Interviewer: A tryptophan sits on a strand of our target, a DUF5655 domain-containing protein from Actinomycetes, facing a 66-residue minibinder.

The target reads: MDARERLTASRTGAAVLRRVRSEVRKLGGAEERATTSQVAFRRRRGFAYLWVPGQYVASDVPVVISLALPTHVRSSRFKEVVQPSVGVWMHHLEVRKVGELDAEFREWLERAYQGAA

The binder starts as: MKKMTLKEKVKKLKKALEEGPDEEIIKEGFEILSELSKKSKDDDIWSAVASWKAYAMYLGKSEIIE

The predicted pose of the binder on its target:
């Protein structure tokens, strides 16, 4: 019933979760927390969140990765970007295939990771 | 006495989040969004989810939803 179960209910969700765990480990490690709504990767604060949009809306997207970044990164890959506070921009990335987690994604993830120090 | 539609609740939630979210607004948002029809692909509903998630994630309150 938690978000780990919801993510791993699909092959893509499971593969993406494994890939993000691996990338975070390469960056130096972080706390992983699962709640009903999401899997959060945290240092001093959360920087990457994985969740299944089908929990809330009709969607066939297996996973959204939300990245907390200090600036508004302009890319058409983000479904939506929200600024909840000055210096905090939450970037919502729909992911349909694990192969979409490319060098550009790794760069964004690294920036989010370093910003959470 | 008119009931608010689910769409009207979602619009109100999104406005409340933009004006200054607190713990009660985040809890109310979870209740409203949990009632949404999973058959709707409405972009306004997706946008409300995205906003609620962003504010909850920023405030560190996503764990109080459960």
């Amino acid at each position: 019933m938690d978000a780990r179960e919801r993510l791993t209910a699909s092959r893509t969700g499971a593969a993406v979760l494994r890939r993000v765990r691996s990338e975070v480990r390469k960056l130096g490690g972080a706390e992983e927390r699962a709640t009903t709504s999401q899997v959060a990767f945290r240092r001093r604060r959360g920087f990457a969140y994985l969740w299944v949009p089908g929990q809330y809306v009709a969607s066939d997207v297996p996973v959204v990765i939300s990245l907390a970044l200090p600036t508004h990164v302009r890319s058409s890959r983000f479904k939506e970007v929200v600024q909840p506070s000055v210096g905090v921009w939450m970037h919502h990335l729909e992911v349909r295939k694990v192969g979409e987690l490319d060098a550009e994604f790794r760069e964004w993830l690294e920036r989010a990771y370093q910003g959470a120090a | 006495m008119k009931k608010m539609t689910l769409k009207e609740k979602v619009k109100k939630l999104k406005k409340a989040l933009e004006e200054g979210p607190d713990e009660e607004i985040i809890k109310e948002g979870f209740e409203i969004l949990s009632e949404l029809s999973k058959k709707s692909k409405d972009d306004d509903i997706w946008s409300a989810v995205a906003s609620w998630k962003a504010y909850a994630m920023y405030l560190g309150k996503s764990e109080i939803i459960e």

How does that tryptophan fit in?

Designer: It is the target's W51, and the binder's third helix lies across it. Structures and outcomes here all come from prediction, not measurement. Every replacement is in the binder, and each variant is compared with the incumbent, the best design so far.

Interviewer: What does A to S at position 54 do?

Designer: Predicted binding is about the same, so the incumbent stays. Serine keeps alanine's place in the third helix, against target V82 and M90, and adds a hydrogen bond to H92 without evident benefit.

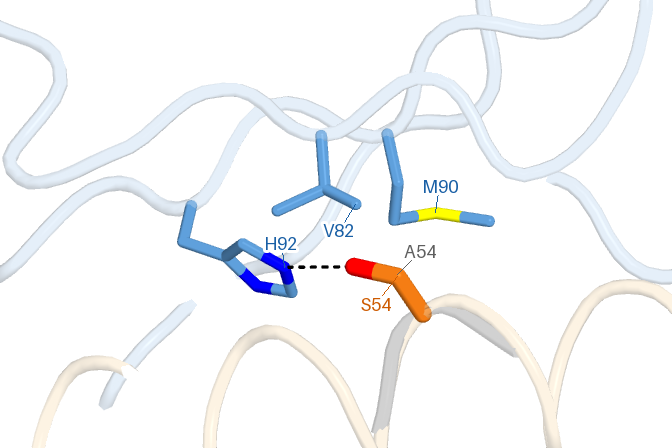
A to S at position 54 beside target V82, M90 and H92, with the old side chain gray, the new one orange and target residues blue. The close-ups each come from a single predicted structure, whose polar contacts are dashed; the description keeps to bonds found in a majority of the models.

Interviewer: S to Y at position 51, with K to F at position 53?

Designer: A large predicted loss, with no reliable placement of the binder. Its S51 only grazes target V82, while its K53 hydrogen-bonds to target Q38 and the S37 backbone. Phenylalanine cannot make those bonds, but neither replacement can be blamed separately.

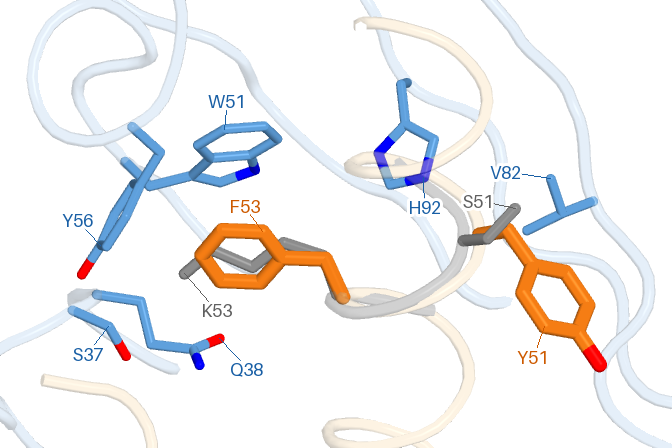
The replacements at positions 51 and 53, with target S37, Q38, W51 and V82.

Interviewer: Y to F at position 55?

Designer: It comes out behind in the prediction, and its placement is uncertain. The tyrosine rests on target P84. Only a hydroxyl disappears, and the contacts don't explain why that matters.

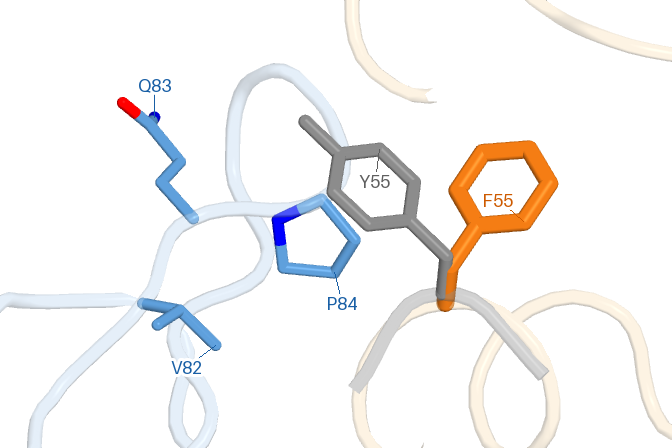
Y to F at position 55, with target V82, Q83 and P84.

Interviewer: Take S to Y at position 40, D to L at position 43, A to V at position 50 and E to A at position 66.

Designer: Computed binding falls sharply, and the model cannot settle on a complex. Losing binder D43's salt bridge to target K79 could contribute, as could crowding at position 50, against target E80 and H92.

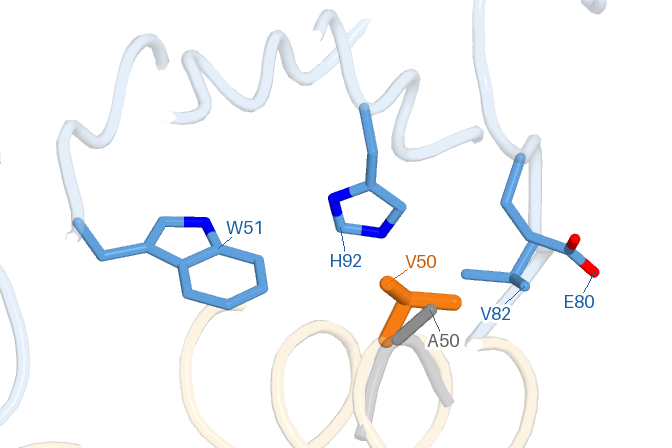
A to V at position 50, with target W51, E80 and H92.

Interviewer: K to F at position 53, with S to D at position 62?

Designer: This variant is far less likely to bind, by the model, and lacks a dependable pose. Both original residues hydrogen-bond to target Q38, so changing them together may leave it poorly partnered.

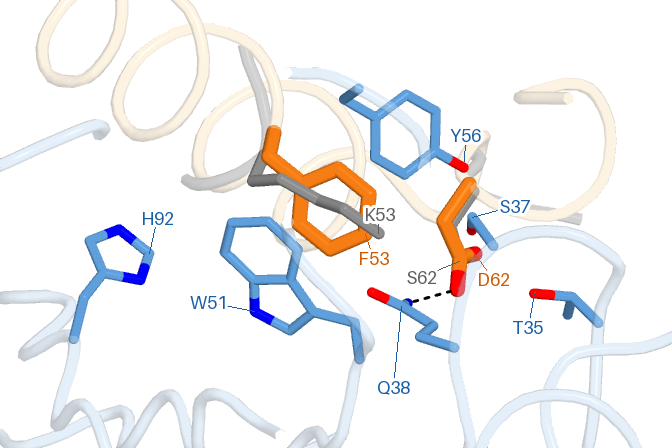
The replacements at positions 53 and 62, with target T35, S37 and Q38.

Interviewer: W to E at position 46, with M to F at position 57?

Designer: It is predicted to bind much more weakly, with no clear docking. Binder W46 covers target W51, V57, K79 and H92, a broad surface glutamate probably cannot fill. A rigid ring may also fit poorly where methionine meets target Y49 and M90.

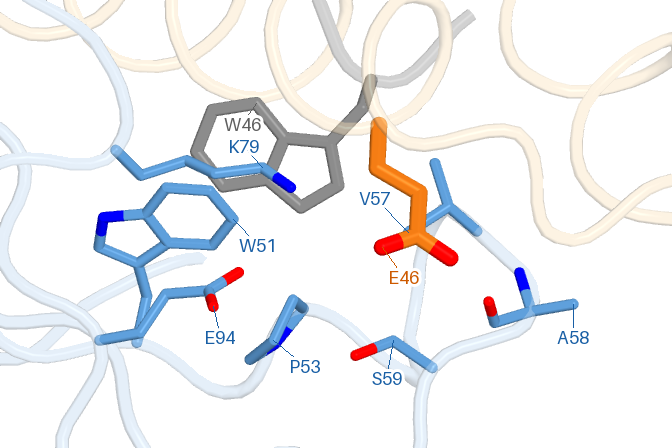
W to E at position 46, with target W51, V57 and K79.

Interviewer: S to Y at position 40, A to H at position 50, K to T at position 53 and Y to V at position 55?

Designer: The prediction puts it far behind and leaves the pose unresolved. Position 50 grows beside target H92, while 53 and 55 shrink, perhaps losing their reach to target Q38 and P84.

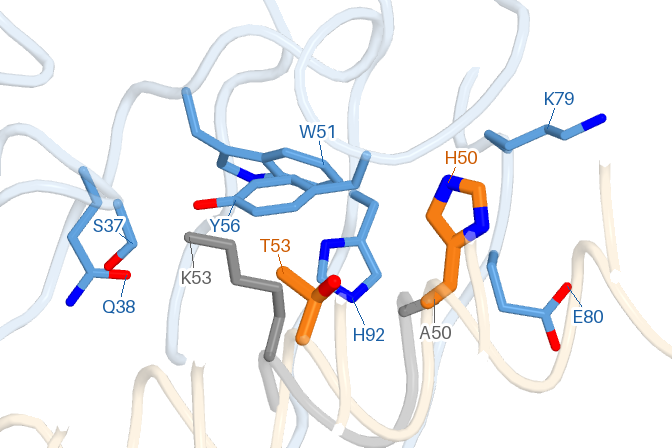
The replacements at positions 50 and 53, with target Q38, W51, E80 and H92.

Interviewer: D to T at position 22, with W to Y at position 52?

Designer: A predicted gain, making this the incumbent. Position 22, in a loop, stays off the target, and tyrosine gives up tryptophan's contact with target Y56. Other contacts vanish too, including binder E63's salt bridge to target R33, so the gain is unexplained.

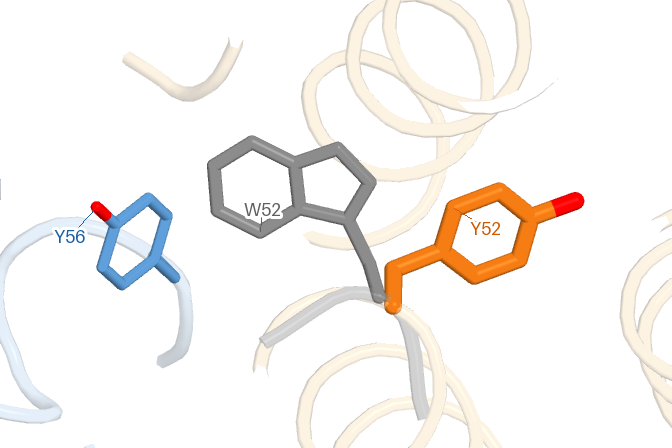
W to Y at position 52, with target Y56.

Interviewer: A to I at position 54?

Designer: Computed binding drops steeply, and no convincing complex forms. Alanine and serine both fit against target V82 and M90, so I infer that the space is too tight for a larger, branched side chain.

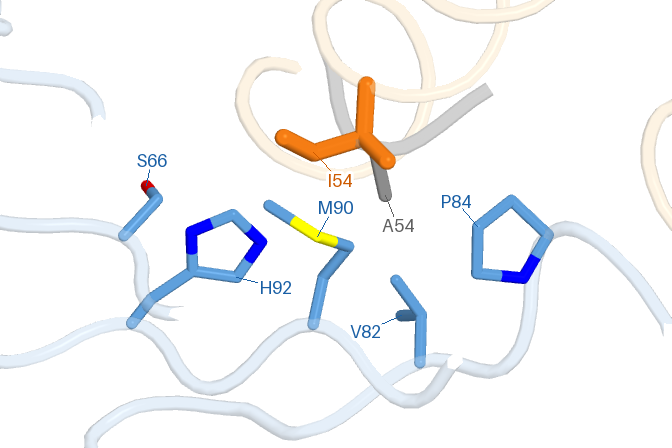
A to I at position 54, with target V82, M90 and H92.

Interviewer: K to H at position 41, with A to D at position 50?

Designer: That brings a large predicted loss and an uncertain pose. The lysine lies against target A58, and the alanine against H92. Aspartate would put negative charge near target E80, a plausible but unisolated cause.

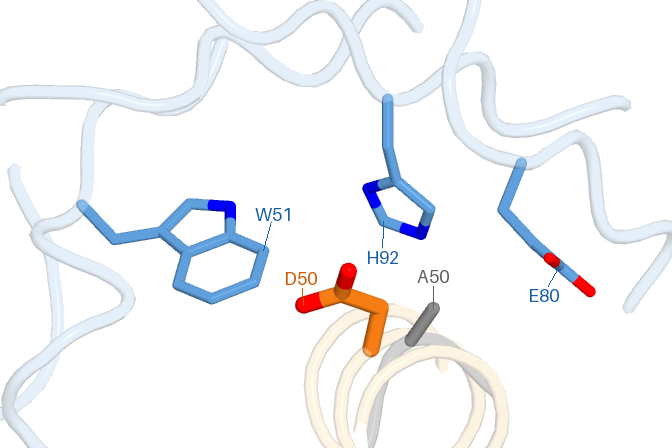
A to D at position 50, laid onto the earlier design's pose, with target W51, E80 and H92.

Interviewer: M to Q at position 57, with E to Q at position 66?

Designer: This comes out ahead in the prediction and becomes the incumbent. Binder Q57 retains methionine's contacts with target Y49 and M90 and adds hydrogen bonds to Q38 and S66, which seems to suit this partly polar pocket. Binder Q66, in the tail, also gains a bond to target T36, so credit cannot be divided.

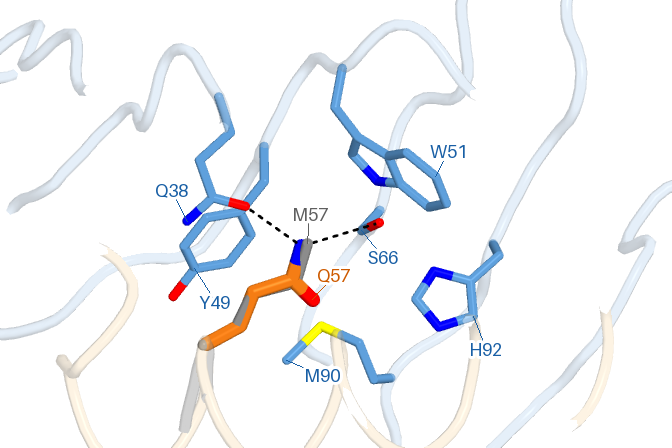
M to Q at position 57, with target Q38, Y49, S66 and M90.

Interviewer: L to M at position 33, S to T at position 37, Y to H at position 55 and Q to Y at position 57?

Designer: The model finds it much less likely to bind and cannot place it reliably. Tyrosine may be too large for the glutamine's pocket, though the packing against target P84 and binder S37's bond to the target's Y56 backbone are also at risk.

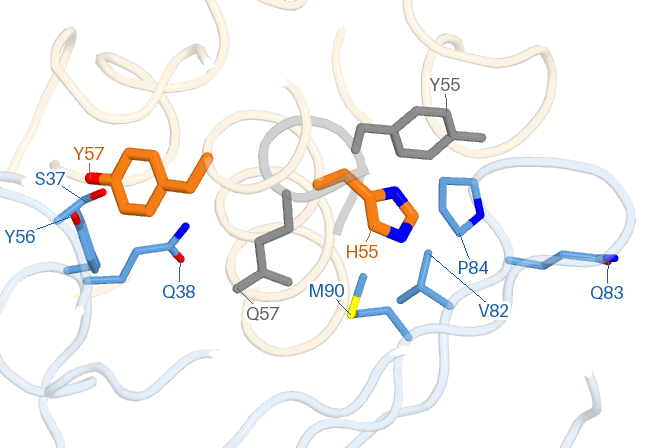
The replacements at positions 55 and 57, laid onto the earlier design's pose, with target Q38, P84 and M90.

Interviewer: S to Y at position 51 alone?

Designer: Computed binding holds roughly level, and the incumbent remains. The ring leans on target V82, which serine hardly reaches, so there appears to be room here but little reward.

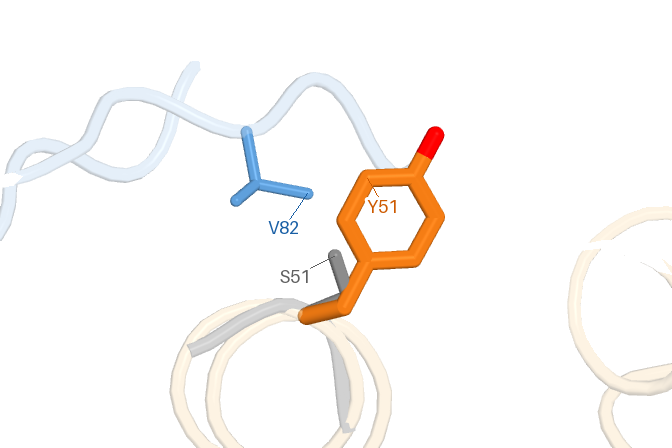
S to Y at position 51, with target V82.

Interviewer: F to L at position 30?

Designer: There is no real predicted change, and it is not kept. Either hydrophobic side chain reaches target Y56 from the second helix, suggesting that a ring is optional.

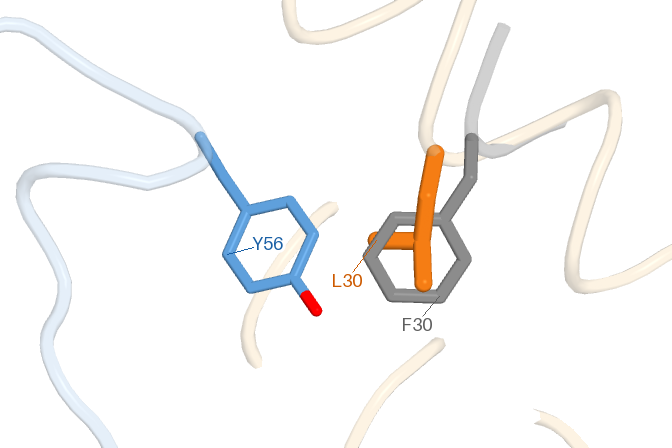
F to L at position 30, with target Y56.

Interviewer: K to L at position 41, K to Q at position 53, A to V at position 54 and E to L at position 63?

Designer: It falls far behind in the prediction, without a trustworthy pose. Valine may crowd target V82 and M90, as isoleucine seems to, but the residues facing target A58, Q38 and T35 change as well.

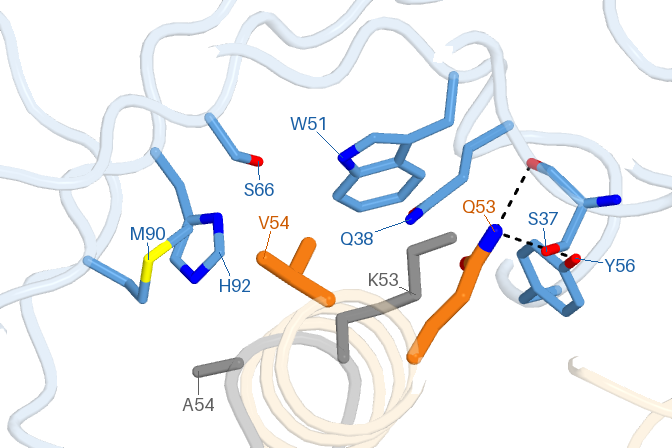
The replacements at positions 53 and 54, with target Q38, W51, M90 and H92.

Interviewer: K to F at position 53 by itself?

Designer: It is predicted to bind more tightly and takes over as incumbent. Lysine's hydrogen bonds give way to a ring nestled against target S37, Q38, W51 and Y56, and the binder's tail gains backbone bonds to target S37 and Y56. Aromatic packing probably outweighs the lost bonds. The earlier losses involving this replacement have other partners and a different background.

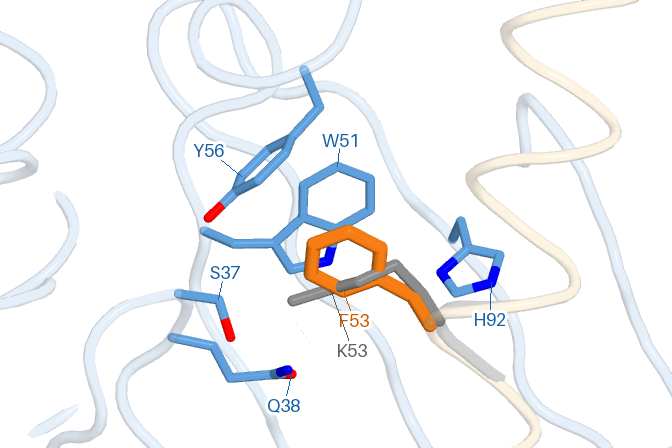
K to F at position 53, with target S37, Q38, W51 and Y56.

Interviewer: K to E at position 7, P to A at position 21, S to Y at position 51 and A to S at position 54?

Designer: Computed binding goes up, and all four enter the incumbent. Positions 7 and 21 make no lasting target contact. Binder Y51 meets target V82, and binder S54 bonds to target H92. Each of those two is neutral alone in earlier designs, so the gain's source is unclear. Binder Y51 and F53 now coexist, which shows how much context matters.

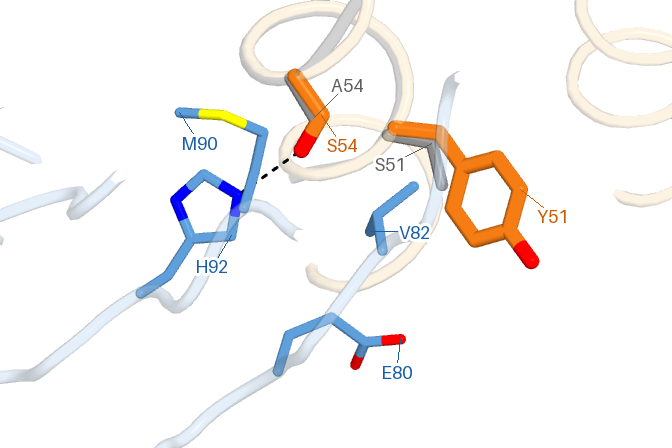
The replacements at positions 51 and 54, with target V82, M90 and H92.

Interviewer: S to D at position 40, with F to L at position 53?

Designer: The predicted loss is large. Leucine keeps target W51 but lets go of S37, Q38 and Y56, and the loop at position 40 loses its backbone bond to target A58. Either could matter.

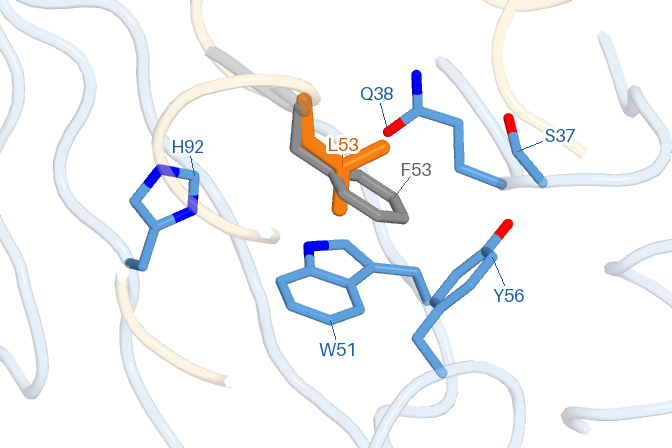
F to L at position 53, with target S37, Q38, W51 and Y56.

Interviewer: S to F at position 40, with F to R at position 53?

Designer: Binding is predicted to be far weaker. Arginine restores lysine's hydrogen bonds but misses target Y56. The bond to target A58 is lost again, along with binder Q57's to target S66, so the cause is not isolated.

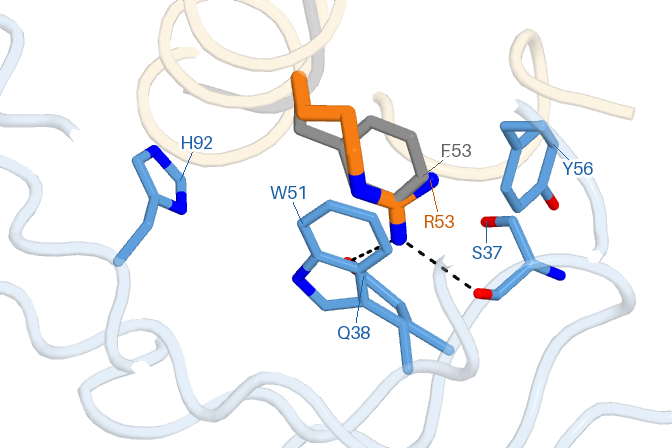
F to R at position 53, with target S37, Q38, W51 and Y56.

Interviewer: Which design is best overall?

Designer: The incumbent that takes in the replacements at positions 7, 21, 51 and 54. It is far ahead of the start in the prediction, with a confidently modelled interface.

Its sequence is: MKKMTLEEKVKKLKKALEEGATEEIIKEGFEILSELSKKSKDDDIWSAVAYYFSYAQYLGKSEIIQ

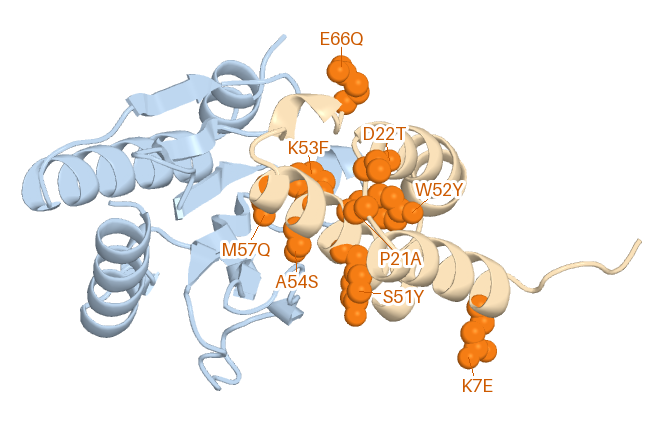
The final complex, with the target pale blue, the binder pale orange and side chains that differ from the start as orange spheres.

Interviewer: So what does this target want?

Designer: The predictions favor a helix with aromatic side chains against target W51: the binder's F53 and its original W46. They favor a small residue at binder position 54, tyrosine at 55 against target P84, and probably glutamine at 57, bonding to target Q38 and S66. Binder Y58, never varied, covers target P84, S85 and V88, while binder D43 and S47 pair with target K79 and E80. Binder positions 30 and 51 look tolerant.

Avoid bulk at 54 and phenylalanine at 55. Keeping binder S40 and A50 also looks prudent: every variant replacing either is a large predicted loss, although always alongside other replacements.